The binder covered a patch of strands and adjoining loops on a SPOR domain-containing protein from Propionibacteriales. That surface offered a cluster of aromatic and aliphatic side chains, several acidic groups and the chain's C-terminal tail. All structures and binding effects described here come from computation, not experiment.

Target sequence: MYDGAVILESLRVGTELGEIPLVVRKLSRYAMSTASADQPKVWSVLEFGVDDSRAEDLAKTLSEALDAPGWYADFHNDDEIFVVFPGRVFRYARGDSGARAEAQEFGRTLKIPEPQLDWTF

Starting nanobody, numbered sequentially rather than by an antibody scheme: DVQLQASGGGSVQAGGSLRLSCVASQNLDNFRELGWYRQVPGSQRERVALIFSGKIEYAGSVEGRFTISRDNAKNSIYLQMNNLKPEDSAVYYCRAFGLFAYWGQGTQVTVSS

Here is the predicted structure of the unmutated complex.
């Protein structure tokens, strides 16, 4: 099973994620003092699990649903990580620092603040 | 903001043991990842041991020798390191990750042959 998080405010209005079963781990709401001018001041965070057989489909769905500018979602299992940006999916082995750096650089091109680009290794 | 204070490093001969501690300024349940990383000068930090969403994982190089644990009452995370090898020498950092990553200041572990 992959485990990760998505910020609900990062999804386009009208998005439905009903086709892929998610295990809800935790729902949280935070006031975000570090949000960029284009990001909302309150974030609703869904921490979830998704079955291994559905993870690639979820990555594709999220890549199409994430709103611009500068959002991402991440999820991983023991072996691999998905890092998903609007229109872009990175999938790489755990501990691959080169692949991680490539995904971080892509996030910088989307103006994602540096403190947000430090997801799980 | 979140502060993490790591301690317990030191020098030990190969085959020896050390126990690292990390005290957080907040409840550990606020984080989806709690873990230990290490870094040798000139290299990037590497994963050692994590508790992520209630599951424990280890880097292959330390599996069977290291044990991560937590004590919620003390807001503390531990790394028990047994059968230490010279290649385990590094600065060890604790990390707590929710929406952002927070890092301890590091504690030096030196294993001599």
């Amino acid at each position: 099973m992959y485990d990760g998080a998505v910020i609900l405010e990062s999804l386009r209005v009208g998005t439905e994620l009903g086709e892929i079963p998610l295990v809800v781990r935790k729902l949280s709401r935070y006031a975000m003092s570090t949000a960029s001018a284009d990001q909302p001041k309150v974030w609703s965070v869904l921490e979830f699990g998704v079955d291994d057989s559905r993870a690639e489909d979820l990555a594709k769905t999220l890549s199409e649903a994430l709103d611009a500018p500068g959002w991402y979602a991440d999820f991983h299992n023991d072996d691999e990580i998905f890092v998903v940006f609007p229109g872009r999916v990175f999938r790489y082995a755990r501990g691959d620092s080169g692949a991680r750096a490539e995904a971080q650089e892509f996030g910088r091109t989307l103006k994602i603040p540096e403190p947000q680009l430090d997801w799980t290794f | 903001d979140v502060q993490l204070q790591a301690s317990g490093g030191g020098s030990v001969q190969a085959g020896g043991s050390l126990r690292l501690s990390c005290v957080a300024s907040q409840n550990l349940d606020n984080f989806r990842e709690l873990g230990w990383y290490r870094q040798v000068p000139g290299s990037q930090r590497e994963r050692v041991a994590l508790i992520f969403s209630g599951k424990i994982e280890y880097a292959g190089s330390v599996e069977g020798r290291f044990t991560i644990s937590r004590d919620n009452a003390k807001n503390s995370i531990y790394l028990q390191m047994n059968n230490l090898k010279p290649e385990d020498s590094a600065v060890y950092y604790c990390r707590a990750f929710g929406l952002f990553a927070y890092w301890g200041q590091g504690t030096q572990v030196t294993v001599s042959s």

At the outset, the binder's CDR1 reached the target's Asp74 and Thr120, and CDR2 lay against its Asp3 and His76. CDR3 spanned the target's hydrophobic cluster around Met32 and its tail around Trp119, while framework residues rested on the terminal Phe121.

Tyrosine in place of Phe97, in CDR3, appeared neutral for predicted binding and was not kept. Either ring lay against the target's Trp119, and the added hydroxyl made no hydrogen bond across the interface.

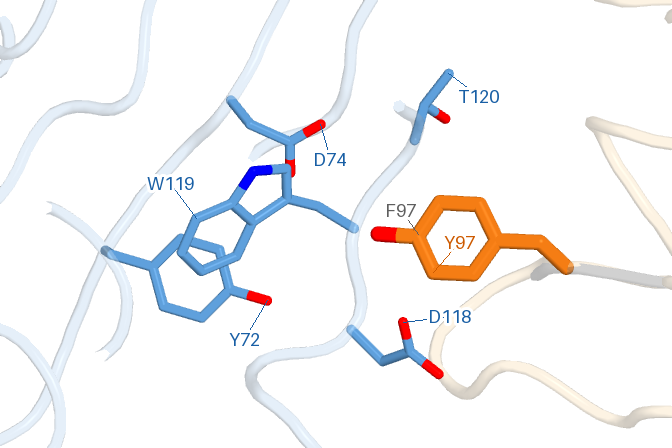
Tyrosine (orange) in place of Phe97 (gray), with target residues including Asp74 and Trp119 in blue. Throughout, dashed lines are the polar contacts of just the one model drawn; a bond that most other predictions lack is treated as absent in the text.

With arginine in place of Asn30, methionine for Leu50, tryptophan for Phe52 and tyrosine for Phe97, the binder was predicted to grip better, and this mutant became the current lead. In CDR2, Trp52 kept the target's Asp3 and His76 and extended to Asn77 and Asp78. Tyr97 now hydrogen-bonded to the target's Asp74, while positions 30 and 50 remained marginal. The larger ring and new bond plausibly helped, but no substitution could be credited alone.

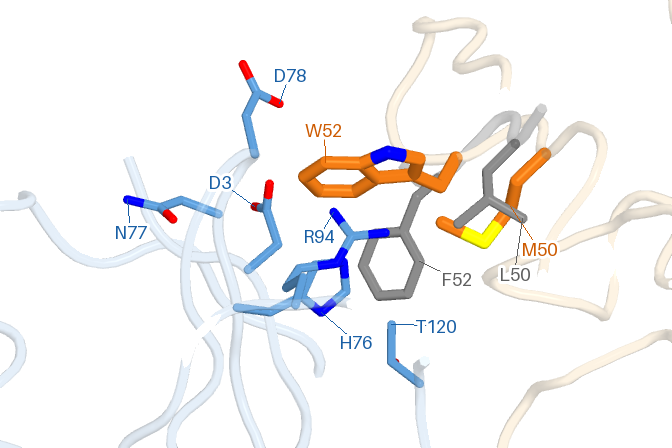
Tryptophan for Phe52 and methionine for Leu50, near target Asp3, His76 and Arg94.

Tyrosine in place of Asp29, in CDR1, left the modelled complex about as stable and was set aside. Aspartate had only grazed the target's Lys26; the mutant made a backbone hydrogen bond there, which need not involve the ring.

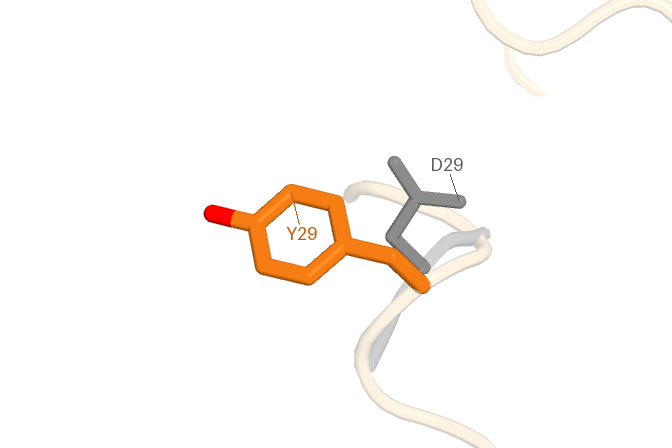
Tyrosine for Asp29, with no target residue near enough to draw.

Isoleucine in place of Leu99, in CDR3, made little predicted difference, so leucine stayed. It kept the target's Tyr30 and Val45 and traded Ile7 and Met32 for Trp43, apparently an even hydrophobic exchange.

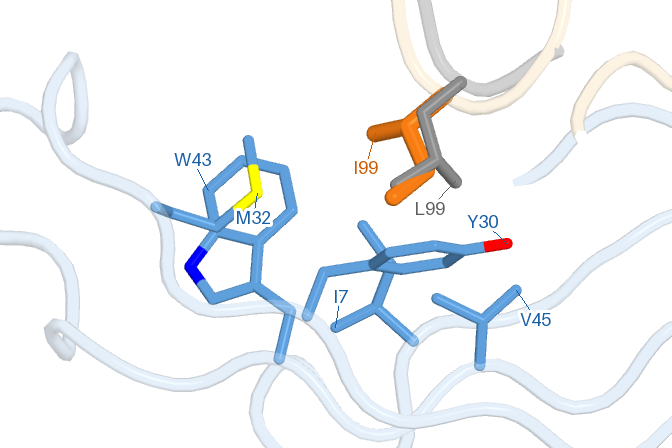
Isoleucine for Leu99, among target Tyr30, Trp43 and Val45.

With threonine in place of Trp52, arginine for Lys55, serine for Tyr97 and methionine for Leu99, the computed grip was far worse. Thr52 only brushed the target's His76, and Ser97 lost both Asp74 and Trp119. Arg55 added a salt bridge to the target's Asp3 and Met99 stayed in the hydrophobic cluster, so the missing rings were the likelier culprits.

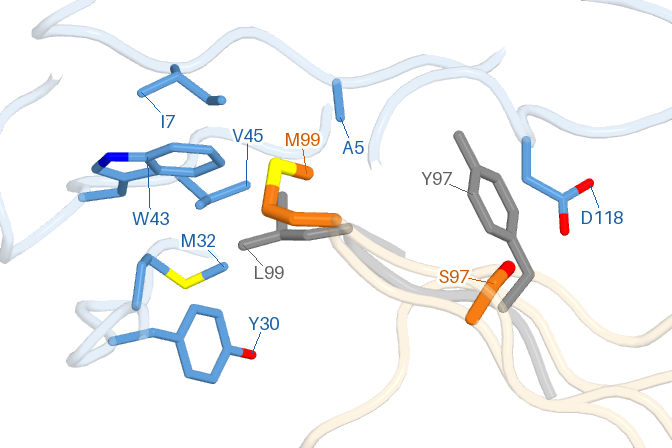
Methionine for Leu99 and serine for Tyr97, with target Met32, Trp43 and Asp118.

Alanine in place of Asp29, lysine for Arg32, glutamate for Trp52 and threonine for Phe100 greatly destabilized the predicted complex. No reliable pose emerged, leaving the cause uncertain. Phe100 had covered the target's Met32 and Trp43, and Glu52 would bring negative charge toward its Asp3 and Asp78.

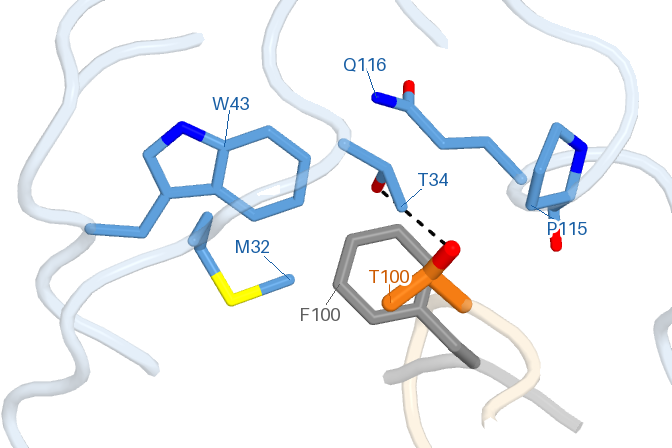
Threonine for Phe100, near target Met32, Thr34 and Trp43.

Glycine in place of Arg32, in CDR1, appeared to compromise predicted binding severely. Arginine had lain across the target's strand residues Ala5 and Glu47, whereas glycine held no lasting contact. The binder shifted and its Tyr37 left the target's Phe121, suggesting that Arg32 helped seat the whole domain.

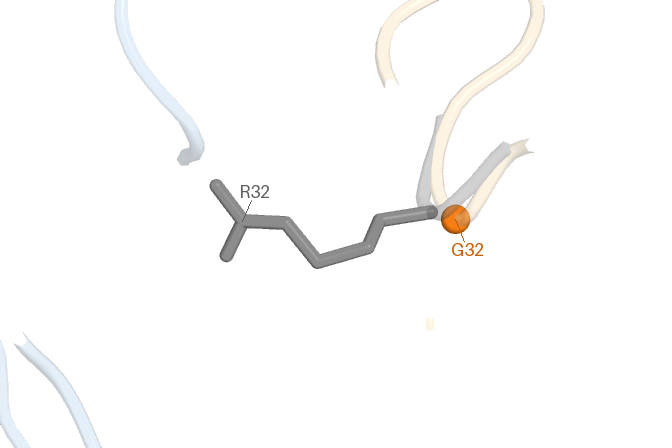
Glycine for Arg32, with the old binder laid onto the new pose and no target residue near enough to draw.

With proline in place of Leu99, the modelled grip improved, and this mutant became the current lead. Proline retained the target's Tyr30, Met32 and Val45 and gave up Ile7. A close approach between the binder's Arg95 and the target's Arg100 also disappeared. Relief of that repulsion, or a stiffer CDR3, may explain the gain.

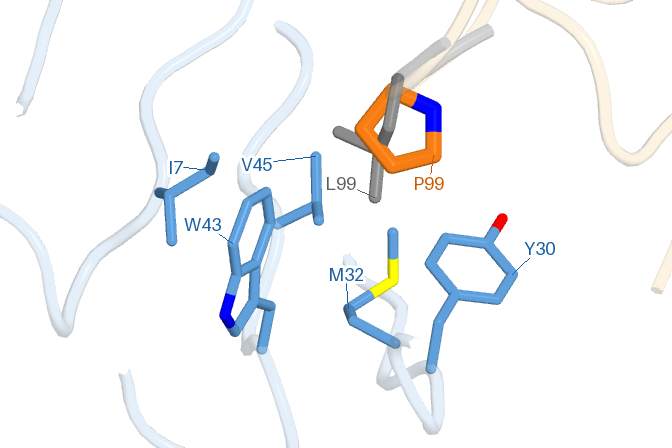
Proline for Leu99, beside target Tyr30, Met32 and Val45.

Histidine in place of Phe100, also in CDR3, stabilized the predicted complex and joined the current lead. It kept the target's Met32 and Thr34 and exchanged Trp43 and Gln116 for Pro115, while the binder's Tyr97 settled against the target's Asp74. A smaller, more polar ring may have suited this partly polar spot.

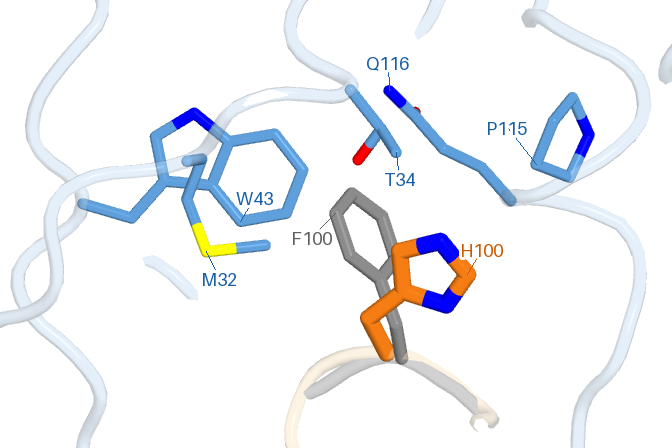
Histidine for Phe100, near target Met32, Thr34 and Pro115.

Serine in place of Glu33, in CDR1, sharply weakened predicted binding. Glutamate had both touched and hydrogen-bonded to the target's Thr120, and the mutant could not be placed with confidence. Serine was probably too short to reach.

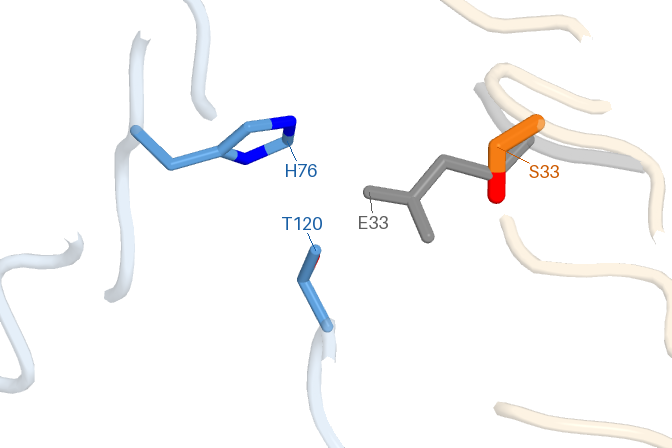
Serine for Glu33, laid onto the earlier pose beside target His76 and Thr120.

With proline in place of Tyr97, the binder was expected to hold far less well. No dependable pose was found. Proline offers neither an aromatic face for the target's Trp119 nor a hydroxyl for its Asp74, and may also have distorted the loop.

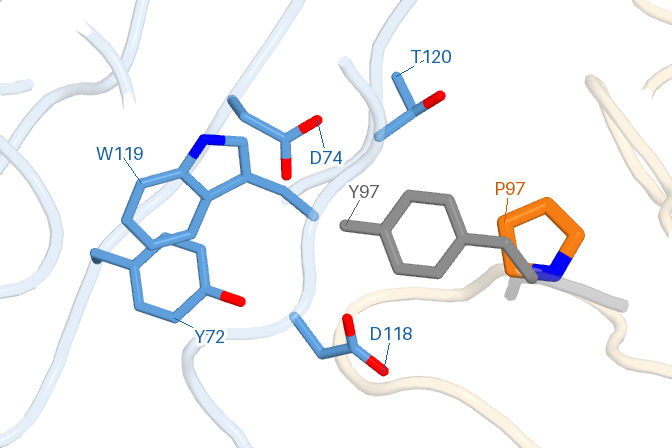
Proline for Tyr97, near target Asp74 and Trp119.

Isoleucine in place of Tyr97 strongly destabilized the modelled complex. It met the target's Thr120 instead of Asp74 and Trp119, and the binder's Arg32, Pro99 and His100 all lost some packing. Since phenylalanine had served earlier, the site seemed to need an aromatic ring, beyond simple hydrophobicity.

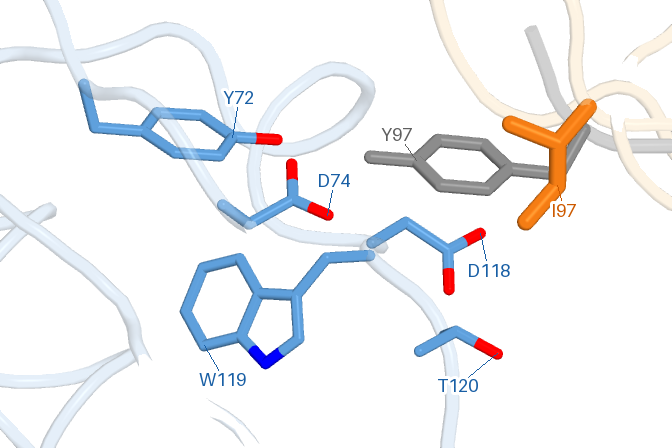
Isoleucine for Tyr97, with target Asp74, Trp119 and Thr120.

Isoleucine in place of Pro99 appeared to reduce predicted binding. It gained the target's Ile7 but lost Tyr30 and Met32, and the binder's Tyr97 no longer pressed against the target's Asp74. Both leucine and isoleucine had now trailed proline, consistent with a benefit from its constrained backbone.

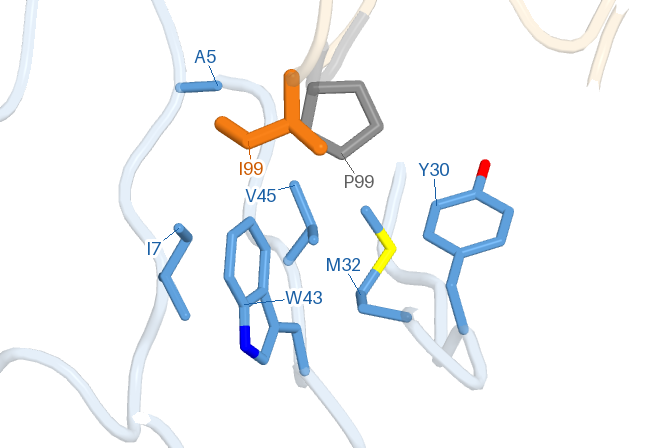
Isoleucine for Pro99, among target Ile7, Tyr30 and Met32.

With phenylalanine in place of Asp29, arginine for Ser53, aspartate for Glu57 and phenylalanine for Tyr97, the predicted grip was much poorer. The binder docked differently, with Phe29 on the target's tail and Phe97 against its Lys26 and Glu47. The bonds from Ser53 to the target's Asp3 and from Glu57 to its Arg94 were gone, but the rearrangement could not be traced to one substitution.

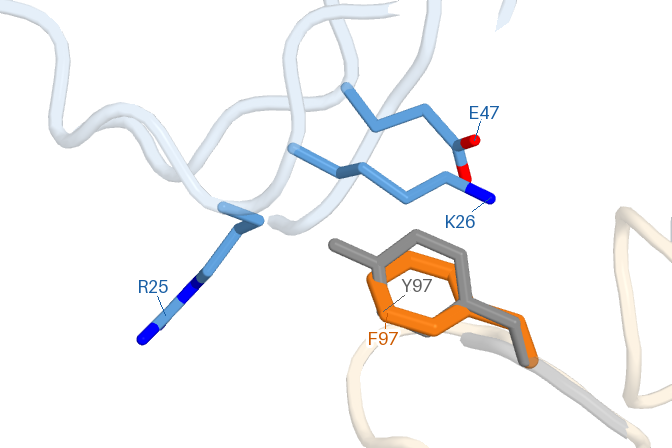
Phenylalanine for Tyr97, with the old binder laid onto the new pose near target Lys26 and Glu47.

Threonine in place of Glu33, histidine for Arg95, valine for Tyr97 and tyrosine for His100 badly destabilized the computed complex. The pose became uncertain. Arg95 had hydrogen-bonded to the target's backbone at Asp118 and Trp119, so changing it along with Glu33 and Tyr97 probably undid much of the hold on the tail.

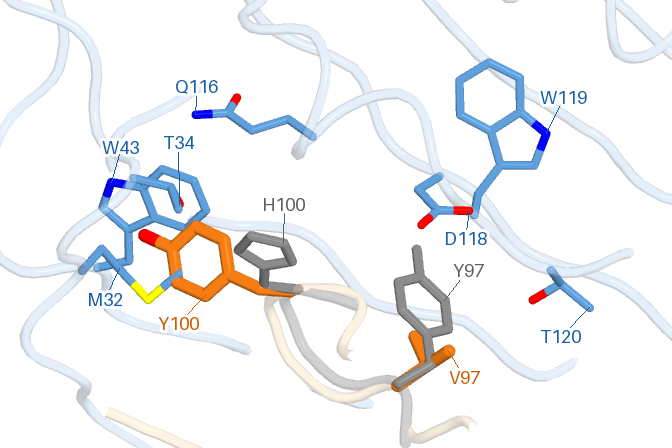
Tyrosine for His100 and valine for Tyr97, laid onto the earlier pose near target Met32 and Trp119.

Threonine in place of Arg30, valine for Lys55, asparagine for His100 and glutamine for Tyr102 severely compromised predicted binding. Without a trustworthy pose, only the old contacts offered clues. Arg30 had leaned on the target's Tyr30, Lys55 had paired with its Asp78 and His100 had covered its Met32, which Tyr102 scarcely reached.

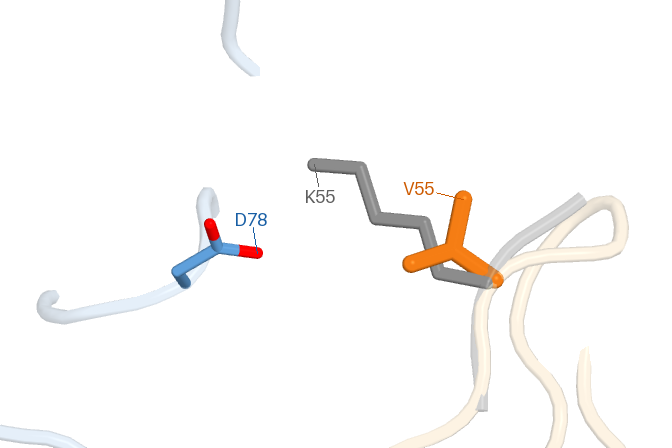
Valine for Lys55, laid onto the earlier pose beside target Asp78.

With valine in place of Arg32, the modelled grip was far weaker. Valine still touched the target's Ala5 and Glu47 but lost Gly4 and the salt bridge to Asp74. Together with the glycine mutant, this suggested a need for arginine's length and charge on these acidic strands.

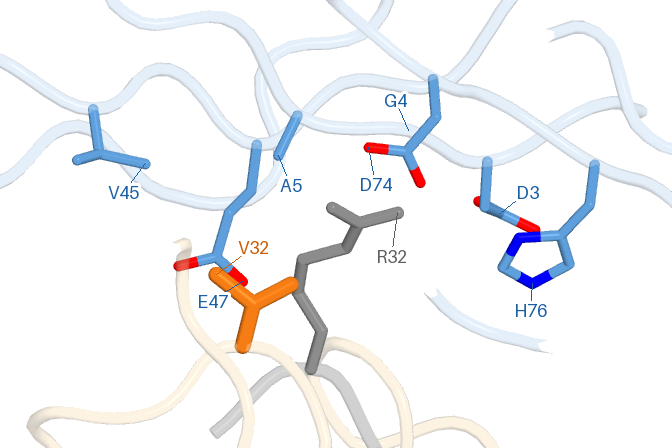
Valine for Arg32, near target Ala5, Glu47 and Asp74.

Threonine in place of Ser53, in CDR2, left predicted stability essentially unchanged and was not adopted. A hydrogen bond to the target's Asp3 gave way to packing against Asp3 and Arg25, apparently a fair trade.

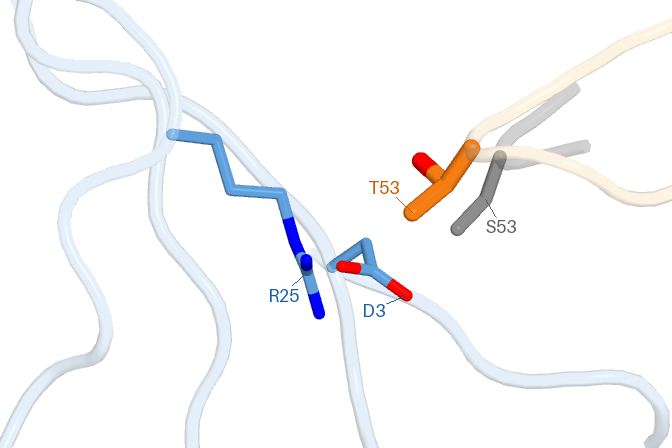
Threonine for Ser53, beside target Asp3 and Arg25.

The best design overall carried Arg30, Met50, Trp52, Tyr97, Pro99 and His100. It was predicted to bind far better than the starting nanobody, through a confidently modelled interface.

Final sequence: DVQLQASGGGSVQAGGSLRLSCVASQNLDRFRELGWYRQVPGSQRERVAMIWSGKIEYAGSVEGRFTISRDNAKNSIYLQMNNLKPEDSAVYYCRAYGPHAYWGQGTQVTVSS

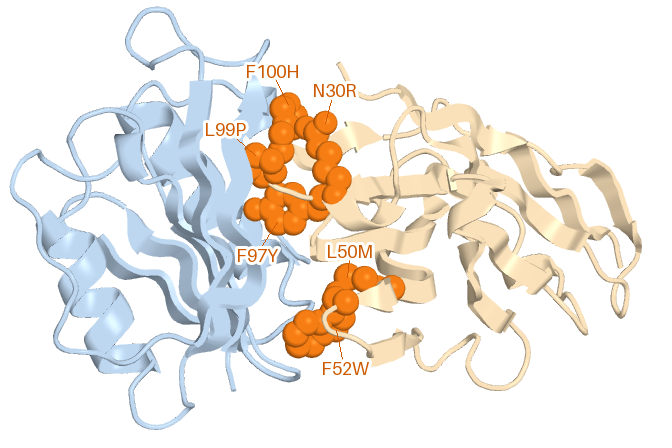
The final complex, with the target pale blue, the binder pale orange and the changed side chains as orange spheres.

The predictions favored a binder that held the target's strands and tail together. Single substitutions made the clearest case for a long, positive Arg32 by the target's Glu47 and Asp74, a Glu33 able to reach its Thr120, and an aromatic residue at 97 against its Trp119. Over the hydrophobic cluster, proline was preferred at binder position 99 and histidine at 100. Less directly, contacts and combined mutants supported a large ring at 52, Lys55 opposite the target's Asp78, and Arg95, Tyr37 and Trp103 along the tail. Binder positions 29 and 53 tolerated tyrosine and threonine respectively. The models argued against shortening 32 or 33, removing the aromatic ring at 97, or changing several of these anchors at once.